# Substitutions in a minibinder against a cytochrome c domain-containing protein

The target is a cytochrome c domain-containing protein from an unclassified Halothiobacillus.

Target sequence: MIVADANIGFGHALFSSCAVCHGANGEGAKLLNAPKLSGLPVSATTSMLEMYKAGKQLGPYSYVMAAQAKYLTPDEIRDLAAYISQMNVPGAHNNMAQTE

Starting binder sequence: GPNYTAAEQAEIVSVVRRFFRANRERVEIRVERRREQGASDDDLEQFMKGNRSLLKAMFAEFAKKHPELRDDAAEIYAEFFQ

Co-folded model of the target and the binder:
């Protein structure tokens, strides 16, 4: 995986709309069913965004994530995933996939 | 879904307003980057139209699922889509 080609600064800028539901530090929000994203591996974020972009139903709020992901380019997904992977909020990620 | 308290409903409405503001700002940033990368005016127009259409559809689904917030939803719609 070639993380060196990612634009972290642009990933940060793109994250602003994600932060509304997932928190400014990617910490998640239980009220909004928005899982913690901070520190997710690049491959995990990329796979999830691509599934949403393809219209996969992963939970009752998939329509929101599908709308966010639909017109993301591969470069934008790469930049977001790289930014998210470098976020550093303590706490477990294991519950993310299970809450969906 | 679960029943929300009045405080939770107010938080959800606040989140929705912030979501649309953030998405408007994000579209501007993405348009600028796409232009720098050589996107044509037609490509940019299609991107902006597609993004707006998806946000409208998402908002329509939100309003359908939250009839108790319909007055707030109408106010938000007028702010961002009129």
């Amino acid at each position: 995986m070639i993380v060196a080609d990612a634009n972290i600064g642009f990933g940060h800028a793109l994250f602003s709309s994600c932060a509304v539901c997932h928190g400014a530090n990617g910490e998640g929000a239980k009220l909004l069913n928005a899982p913690k994203l901070s520190g997710l591996p690049v491959s995990a974020t990329t796979s999830m965004l691509e599934m949403y972009k393809a219209g996969k139903q992963l939970g009752p709020y998939s329509y929101v994530m599908a709308a966010q992901a639909k017109y993301l380019t591969p470069d934008e997904i790469r930049d977001l995933a790289a930014y998210i992977s470098q976020m550093n909020v303590p706490g477990a990620h294991n519950n993310m996939a299970q809450t969906e | 879904g679960p029943n929300y308290t009045a405080a939770e409903q107010a938080e959800i409405v606040s989140v929705v307003r912030r979501f649309f503001r953030a998405n408007r700002e994000r579209v501007e940033i993405r348009v600028e980057r796409r232009r720098e990368q050589g996107a044509s005016d037609d490509d940019l127009e299609q991107f902006m139209k597609g993004n707006r259409s998806l946000l409208k559809a998402m908002f329509a689904e939100f309003a359908k699922k939250h009839p108790e917030l319909r007055d707030d939803a109408a106010e938000i719609y007028a702010e961002f889509f009129q």

All structures and outcomes here come from computed predictions, and none from measurement.

## Trial 1

Q: Does R34→M in the binder improve binding to the target?

A: No, it is predicted to make binding worse. In the binder's first helix, R34 forms a salt bridge with target E76 and a hydrogen bond to the backbone of target Y71. Methionine can replace neither and finds no lasting partner, which probably explains the decline. The hydrogen bond from binder N23 to target Q68 also disappears. The starting design remains the running best.

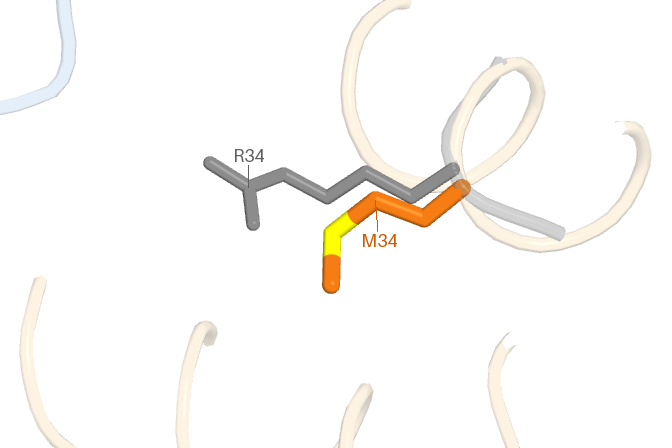
R34→M, with the old binder overlaid on the new pose, the old side chain gray and the new orange; target residues, blue in close-ups, are too distant to appear here. Here and below, any dashes link polar atoms that lie close in one sampled model; a bond that most other predictions lack is treated as absent in the text.

## Trial 2

Q: Weaker or stronger: the binder with E8→Q/I29→A/K49→E/E61→G?

A: Much weaker, by prediction. Alanine loses the contact that binder I29 has with target F10 and A13. Binder Q8 only grazes target L31, and binder G61 only grazes target Y63, while position 49 has no stable partner either way. Lost packing is a plausible cause, and glycine may also loosen the second helix, but no substitution is tested alone. The set is dropped.

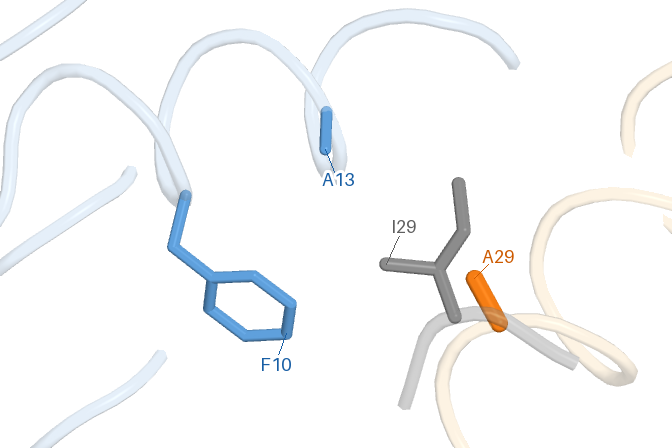
The binder's I29→A substitution beside target F10 and A13.

## Trial 3

Q: How does Y4→F/F19→Y/R26→K/K65→E affect the binder's hold on the target?

A: It leaves predicted binding about unchanged. Binder F4 still rests on target L31, and binder Y19 meets target V20 while hydrogen-bonding to target Q68. Lysine at 26 trades arginine's hydrogen bonds to target S17 and the Q68 backbone for bonds to the backbone of target A13 and L14. Binder E65 loses the bond to target P60. Gains and losses may cancel, and the running best stays as it is.

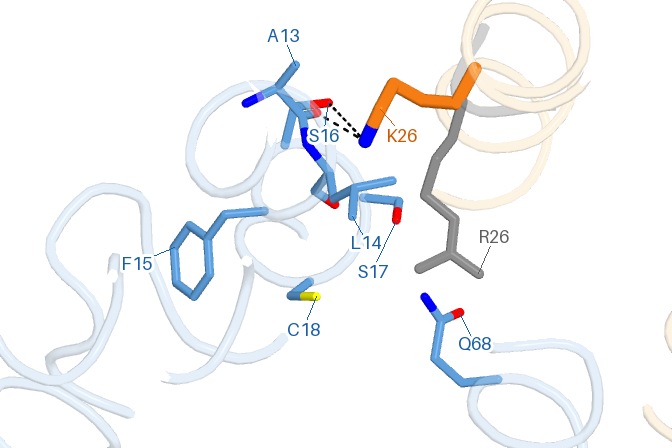
The binder's R26→K substitution among target residues including A13, L14, S17 and Q68.

## Trial 4

Q: Which label fits F19→T: beneficial, detrimental or neutral?

A: Detrimental in the prediction, and severely so. Binder F19, midway along the first helix, lies against target Q68. With threonine there, the binder cannot be placed reliably on the target, so its new contacts are unknown. A short, polar, β-branched side chain may leave a gap and also suits a helix less well. Phenylalanine stays.

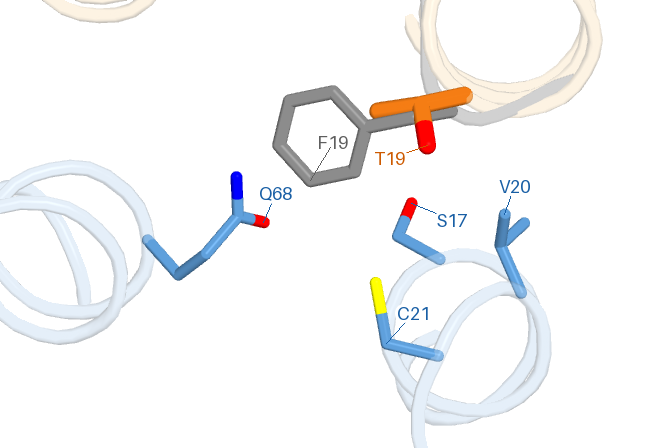
F19→T in the binder, with target S17, V20, C21 and Q68.

## Trial 5

Q: Is R33→I favourable or unfavourable for binding?

A: Strongly unfavourable, as modelled. Late in the first helix, binder R33 leans on target F10 and forms a salt bridge with target D79, although the like charge of target R78 is close. Isoleucine removes that possible repulsion, yet no trustworthy bound arrangement emerges. Arginine's reach and charge appear to be worth more than they cost, and R33 is retained.

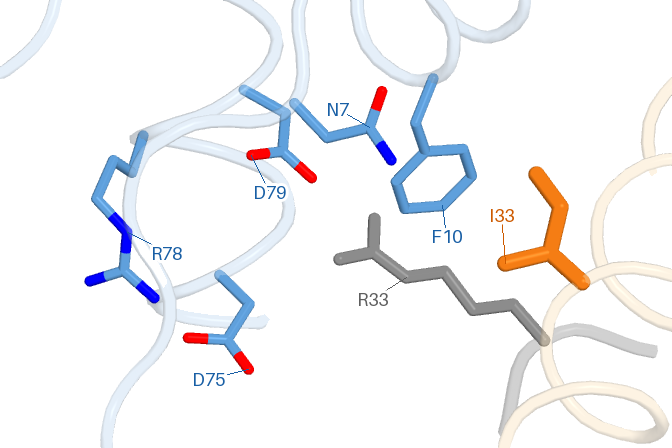
R33→I in the binder, near target N7, F10, D75, R78 and D79.

## Trial 6

Q: What does F19→N do to binding?

A: It greatly weakens predicted binding. The binder's ring against target Q68 gives way to a small amide, and the resulting complex is too uncertain to interpret. Asparagine could in principle hydrogen-bond to glutamine, but this result and the threonine one suggest that the position needs nonpolar bulk. The starting design is still the running best.

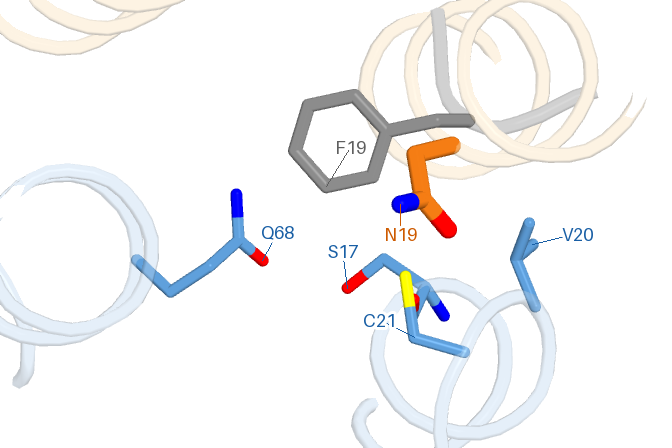
F19→N, with the variant overlaid on the earlier design's pose beside target S17, V20, C21 and Q68.

## Trial 7

Q: Does V15→I improve binding to the target?

A: Yes, binding is predicted to improve. Binder V15, in the first helix, sits against target L32. Isoleucine keeps that contact and adds a carbon, probably filling the hydrophobic space more fully. Binder I12 also comes to rest on target L31, though it does so in trials 1 and 3 without an overall gain. V15→I joins the running best.

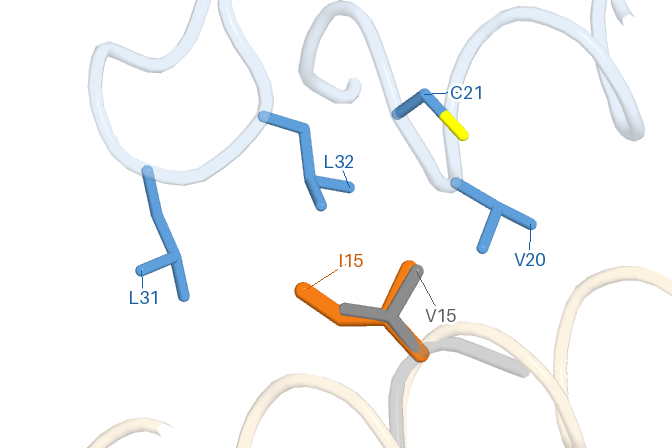
The binder's V15→I substitution with target V20, C21, L31 and L32.

## Trial 8

Q: Weaker or stronger: the binder with K65→R?

A: Neither, since computed binding is about the same. At this second-helix position, lysine and arginine both hydrogen-bond to the backbone of target P60 and lie along target Y63. Each offers a long stalk ending in a positive hydrogen-bond donor, which may be why they serve equally well. The running best keeps K65.

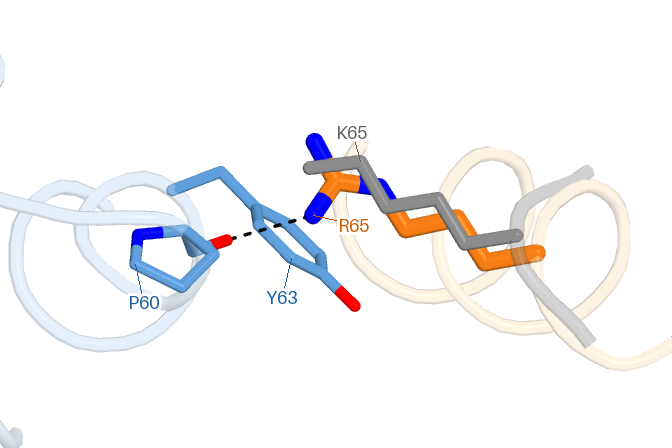
K65→R in the binder, next to target P60 and Y63.

## Trial 9

Q: What effect does H66→Y have on the binder's affinity?

A: It sharply impairs predicted affinity. Binder H66, in a loop, only brushes target Y61, and tyrosine only brushes target L32. Elsewhere, binder E8 loses target L31 and binder M58 loses target Y63. The larger ring may disturb how the binder sits, but its own faint contacts do not explain so large a drop. The substitution is discarded.

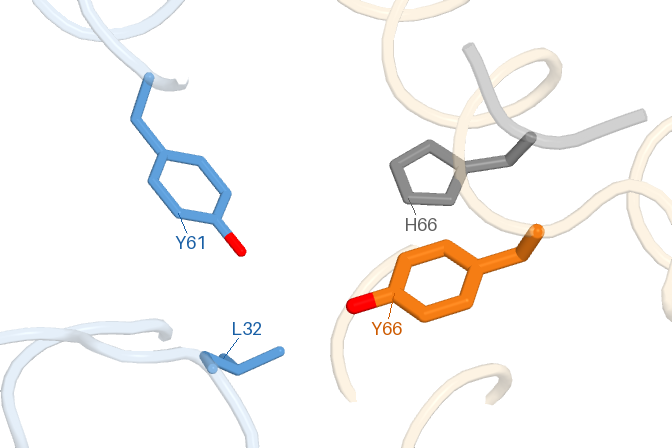
H66→Y in the binder, with target L32 and Y61.

## Trial 10

Q: Is R33→P best labelled beneficial, detrimental or neutral?

A: Detrimental, according to the prediction. Proline gives up arginine's packing against target F10 and its salt bridge with target D79, and makes no lasting contact of its own. It also lacks the backbone NH that helices use for hydrogen bonding. Since isoleucine fares badly too, the loss of arginine is the likelier shared cause. R33 stays.

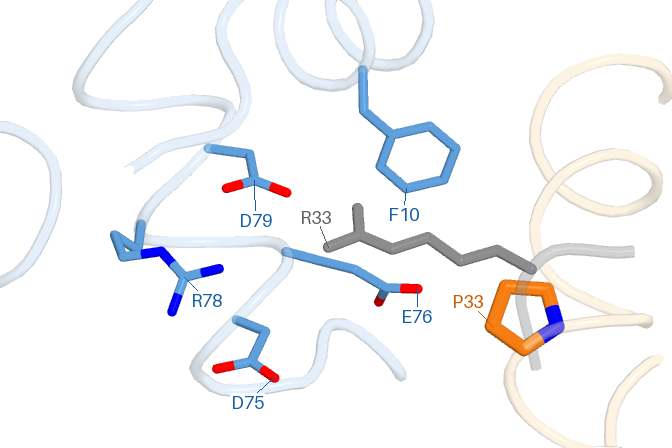
The binder's R33→P substitution near target F10, D75, E76, R78 and D79.

## Trial 11

Q: Is F19→L favourable or unfavourable for binding?

A: Favourable, as computed. Where phenylalanine lies against target Q68, leucine settles against target V20, a nonpolar partner. Binder R26 shifts a hydrogen bond from the backbone of target L14 to that of target Q68, and binder F47 loses touch with target Y71. Leucine keeps the hydrophobic bulk that threonine and asparagine lack, and its shape may fit better than a flat ring. F19→L is carried forward with V15→I.

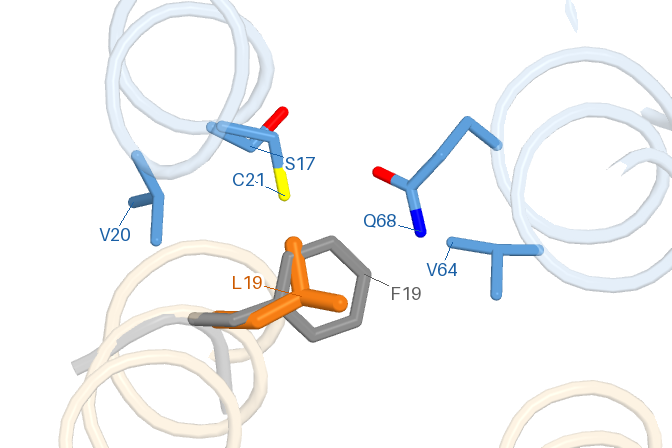
F19→L in the binder, among target S17, V20, C21, V64 and Q68.

## Trial 12

Q: What does E8→F/E11→D/R34→M/M58→L do to binding?

A: It weakens modelled binding drastically. In the running best, binder E8 and E11 touch target L31, binder R34 bonds to target Y71 and E76, and binder M58 nestles among target Y63, V64 and A67. The variant has no dependable placement to compare with this. R34→M is a suspect, being harmful alone in trial 1, but the others may contribute. None is kept.

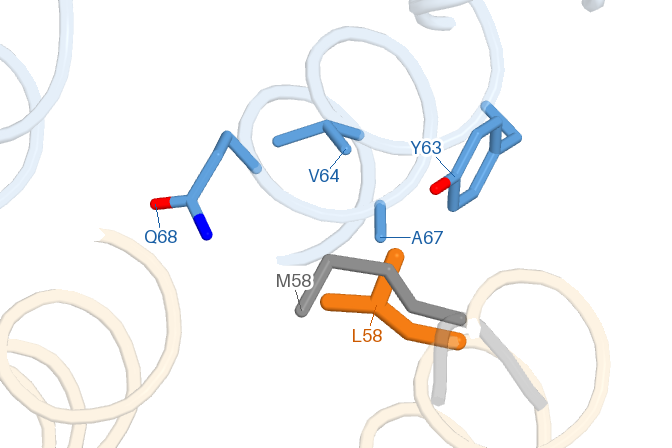
The binder's M58→L substitution beside target Y63, V64, A67 and Q68.

## Trial 13

Q: Does F62→E improve binding to the target?

A: No, binding is expected to be far worse. Binder F62, in the second helix, presses its ring against target Y63. Glutamate hydrogen-bonds to that tyrosine instead, and binder F47 regains target Y71. The new bond probably cannot repay the lost aromatic packing and the cost of drawing a charge out of water. The running best retains F62.

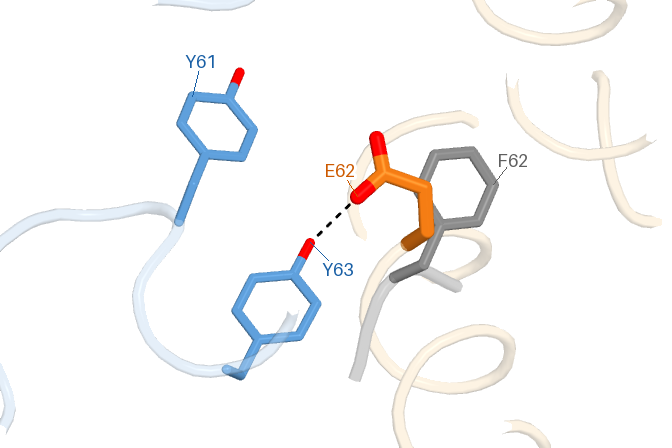
F62→E in the binder, with target Y61 and Y63.

## Trial 14

Q: Weaker or stronger: the binder with Y4→K/I12→L/L19→M/E61→D?

A: Far weaker in the prediction. Binder K4 keeps a hydrogen bond to target Y61 but loses tyrosine's packing and backbone bond with target L31, which binder L12 now scarcely reaches. Position 19 moves from target V20 to V64. Binder D61 still meets target Y63, but binder F62 no longer does. A looser grip on these hydrophobic residues may be responsible, though the substitutions cannot be separated. The set is rejected.

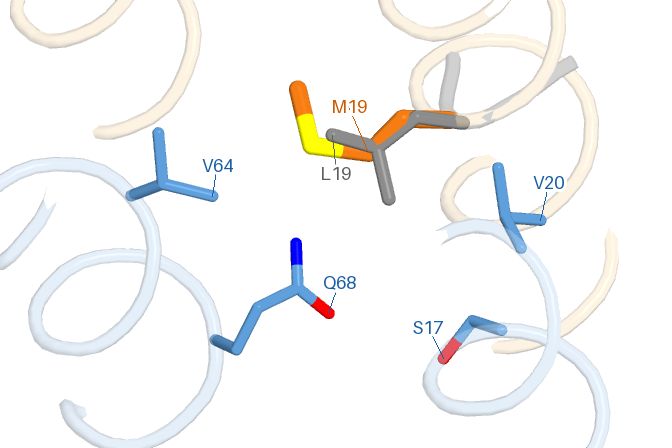
The binder's L19→M substitution with target S17, V20, V64 and Q68.

## Trial 15

Q: How does F20→L/R30→Q/K65→H/H66→F affect the binder's hold on the target?

A: It enhances predicted binding. Binder Q30 stays against target L14 and E76, replacing arginine's salt bridge to E76 with a hydrogen bond and giving up the bond to the backbone of target Y71. Binder L20, H65 and F66 make no persistent target contact.

Meanwhile, binder F62 gains target L32 and V64, and binder F47 returns to target Y71. The benefit may therefore be indirect, through better seating of the second helix, but no single substitution can claim it. All four enter the running best.

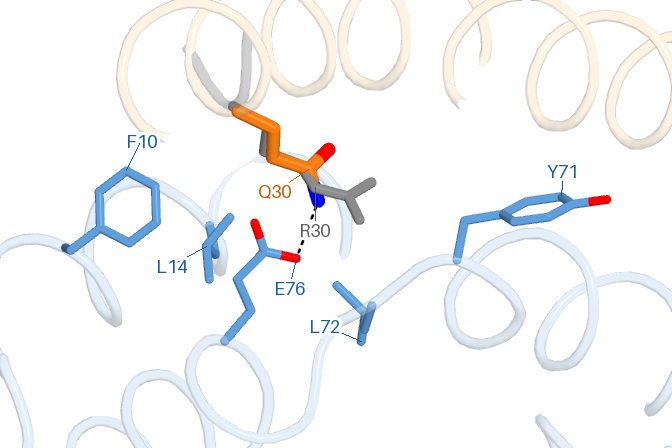
R30→Q in the binder, among target F10, L14, Y71, L72 and E76.

## Trial 16

Q: Which label fits E11→V/R26→K/Q30→F/N51→E: beneficial, detrimental or neutral?

A: Detrimental, by a wide predicted margin, and the variant's position on the target is unresolved. Phenylalanine cannot reproduce the hydrogen bond from binder Q30 to target E76, and lysine may not bridge target S17 and Q68 as binder R26 does. The other substitutions alter a contact with target L31 and put a charge near target A67 and Y71. Any of these could matter, although R26→K is part of a neutral set in trial 3. The running best is unchanged.

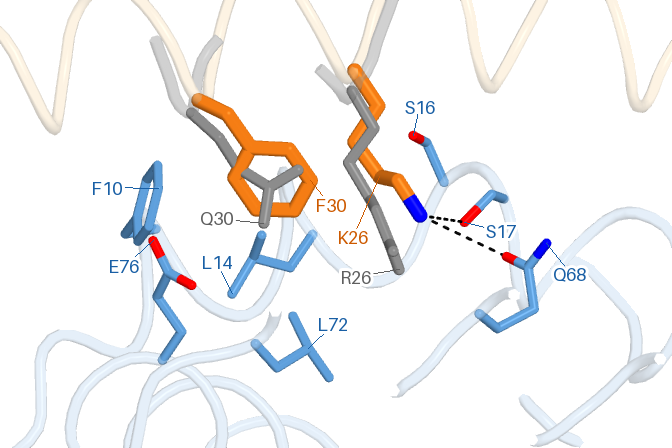
The binder's Q30→F/R26→K substitutions with target residues including L14, S17, Q68 and E76.

## Trial 17

Q: Is N23→S favourable or unfavourable for binding?

A: Neither; it looks neutral in the model. Binder N23, in the first helix, hydrogen-bonds to target Q68, and serine does the same with no contact changing elsewhere. Either small polar side chain seems able to satisfy this glutamine. N23 stays in the running best.

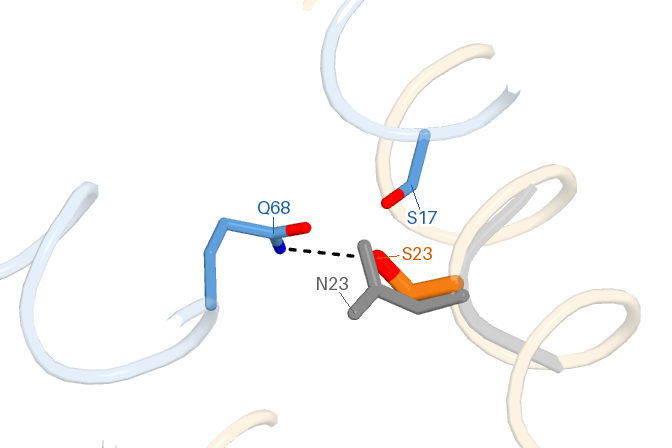
N23→S in the binder, beside target S17 and Q68.

## Trial 18

Q: What does E11→V/R18→I/E61→F/F62→H do to binding?

A: It is predicted to weaken binding greatly. Binder V11, I18 and F61 keep their respective target partners, L31, V20 and Y63. Binder H62, however, only skims target V64, whereas phenylalanine fits against target L32, Y63 and V64. Among other shifts, binder I12, N23 and M58 lose target L31, Q68 and A67, respectively. Trial 13 makes the more polar residue at 62 a likely contributor, though it is not isolated here. The set is dropped.

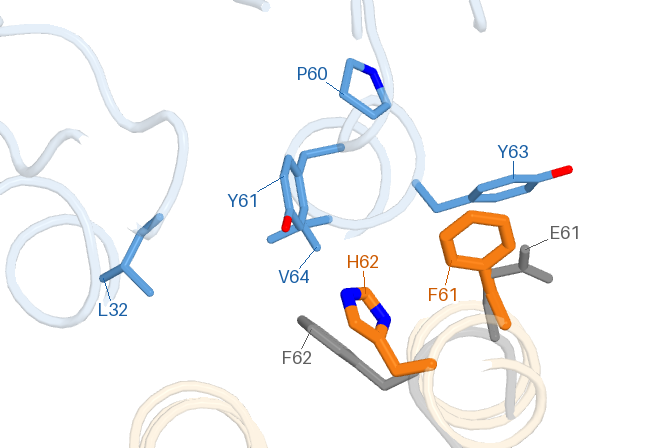
The binder's F62→H/E61→F substitutions with target L32, P60, Y61, Y63 and V64.

## The final design and what the target favours

The best design overall comes from trial 15 and carries V15→I/F19→L/F20→L/R30→Q/K65→H/H66→F. It is predicted to bind far better than the starting design, and its interface is modelled with confidence.

Final binder sequence: GPNYTAAEQAEIVSIVRRLLRANRERVEIQVERRREQGASDDDLEQFMKGNRSLLKAMFAEFAKHFPELRDDAAEIYAEFFQ

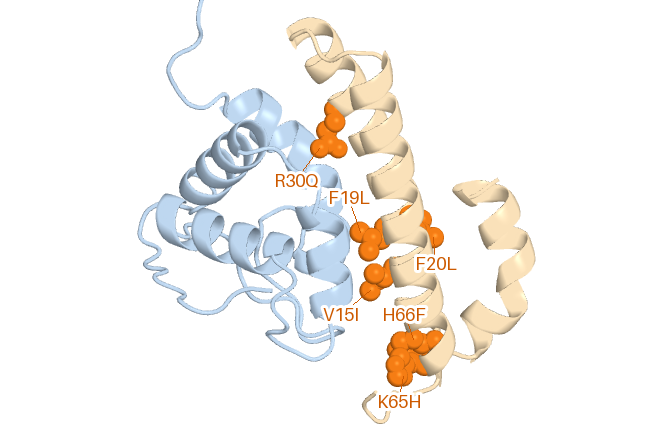
The whole final complex, with the target pale blue, the binder pale orange and the side chains that differ from the start as orange spheres.

The predictions favour well-fitted hydrophobic side chains over target V20, L31, L32, Y63 and V64. Single substitutions support isoleucine at binder position 15, leucine at 19 and phenylalanine at 62. Binder Y4, I12 and M58 extend this surface, although they are changed only in combination, and binder F47 and L54, never varied, cover target Y71.

Further along the first helix, the predictions favour polar side chains, most clearly arginine at 33, against target F10, and at 34, bonded to target E76 and the Y71 backbone. Binder R26 and Q30 supply further hydrogen bonds, and either asparagine or serine at 23 can serve target Q68. Binder position 65 appears tolerant.

For predicted binding, the choices to avoid are small polar residues at 19, glutamate at 62, tyrosine at 66, and nonpolar replacements for the arginines at 33 and 34.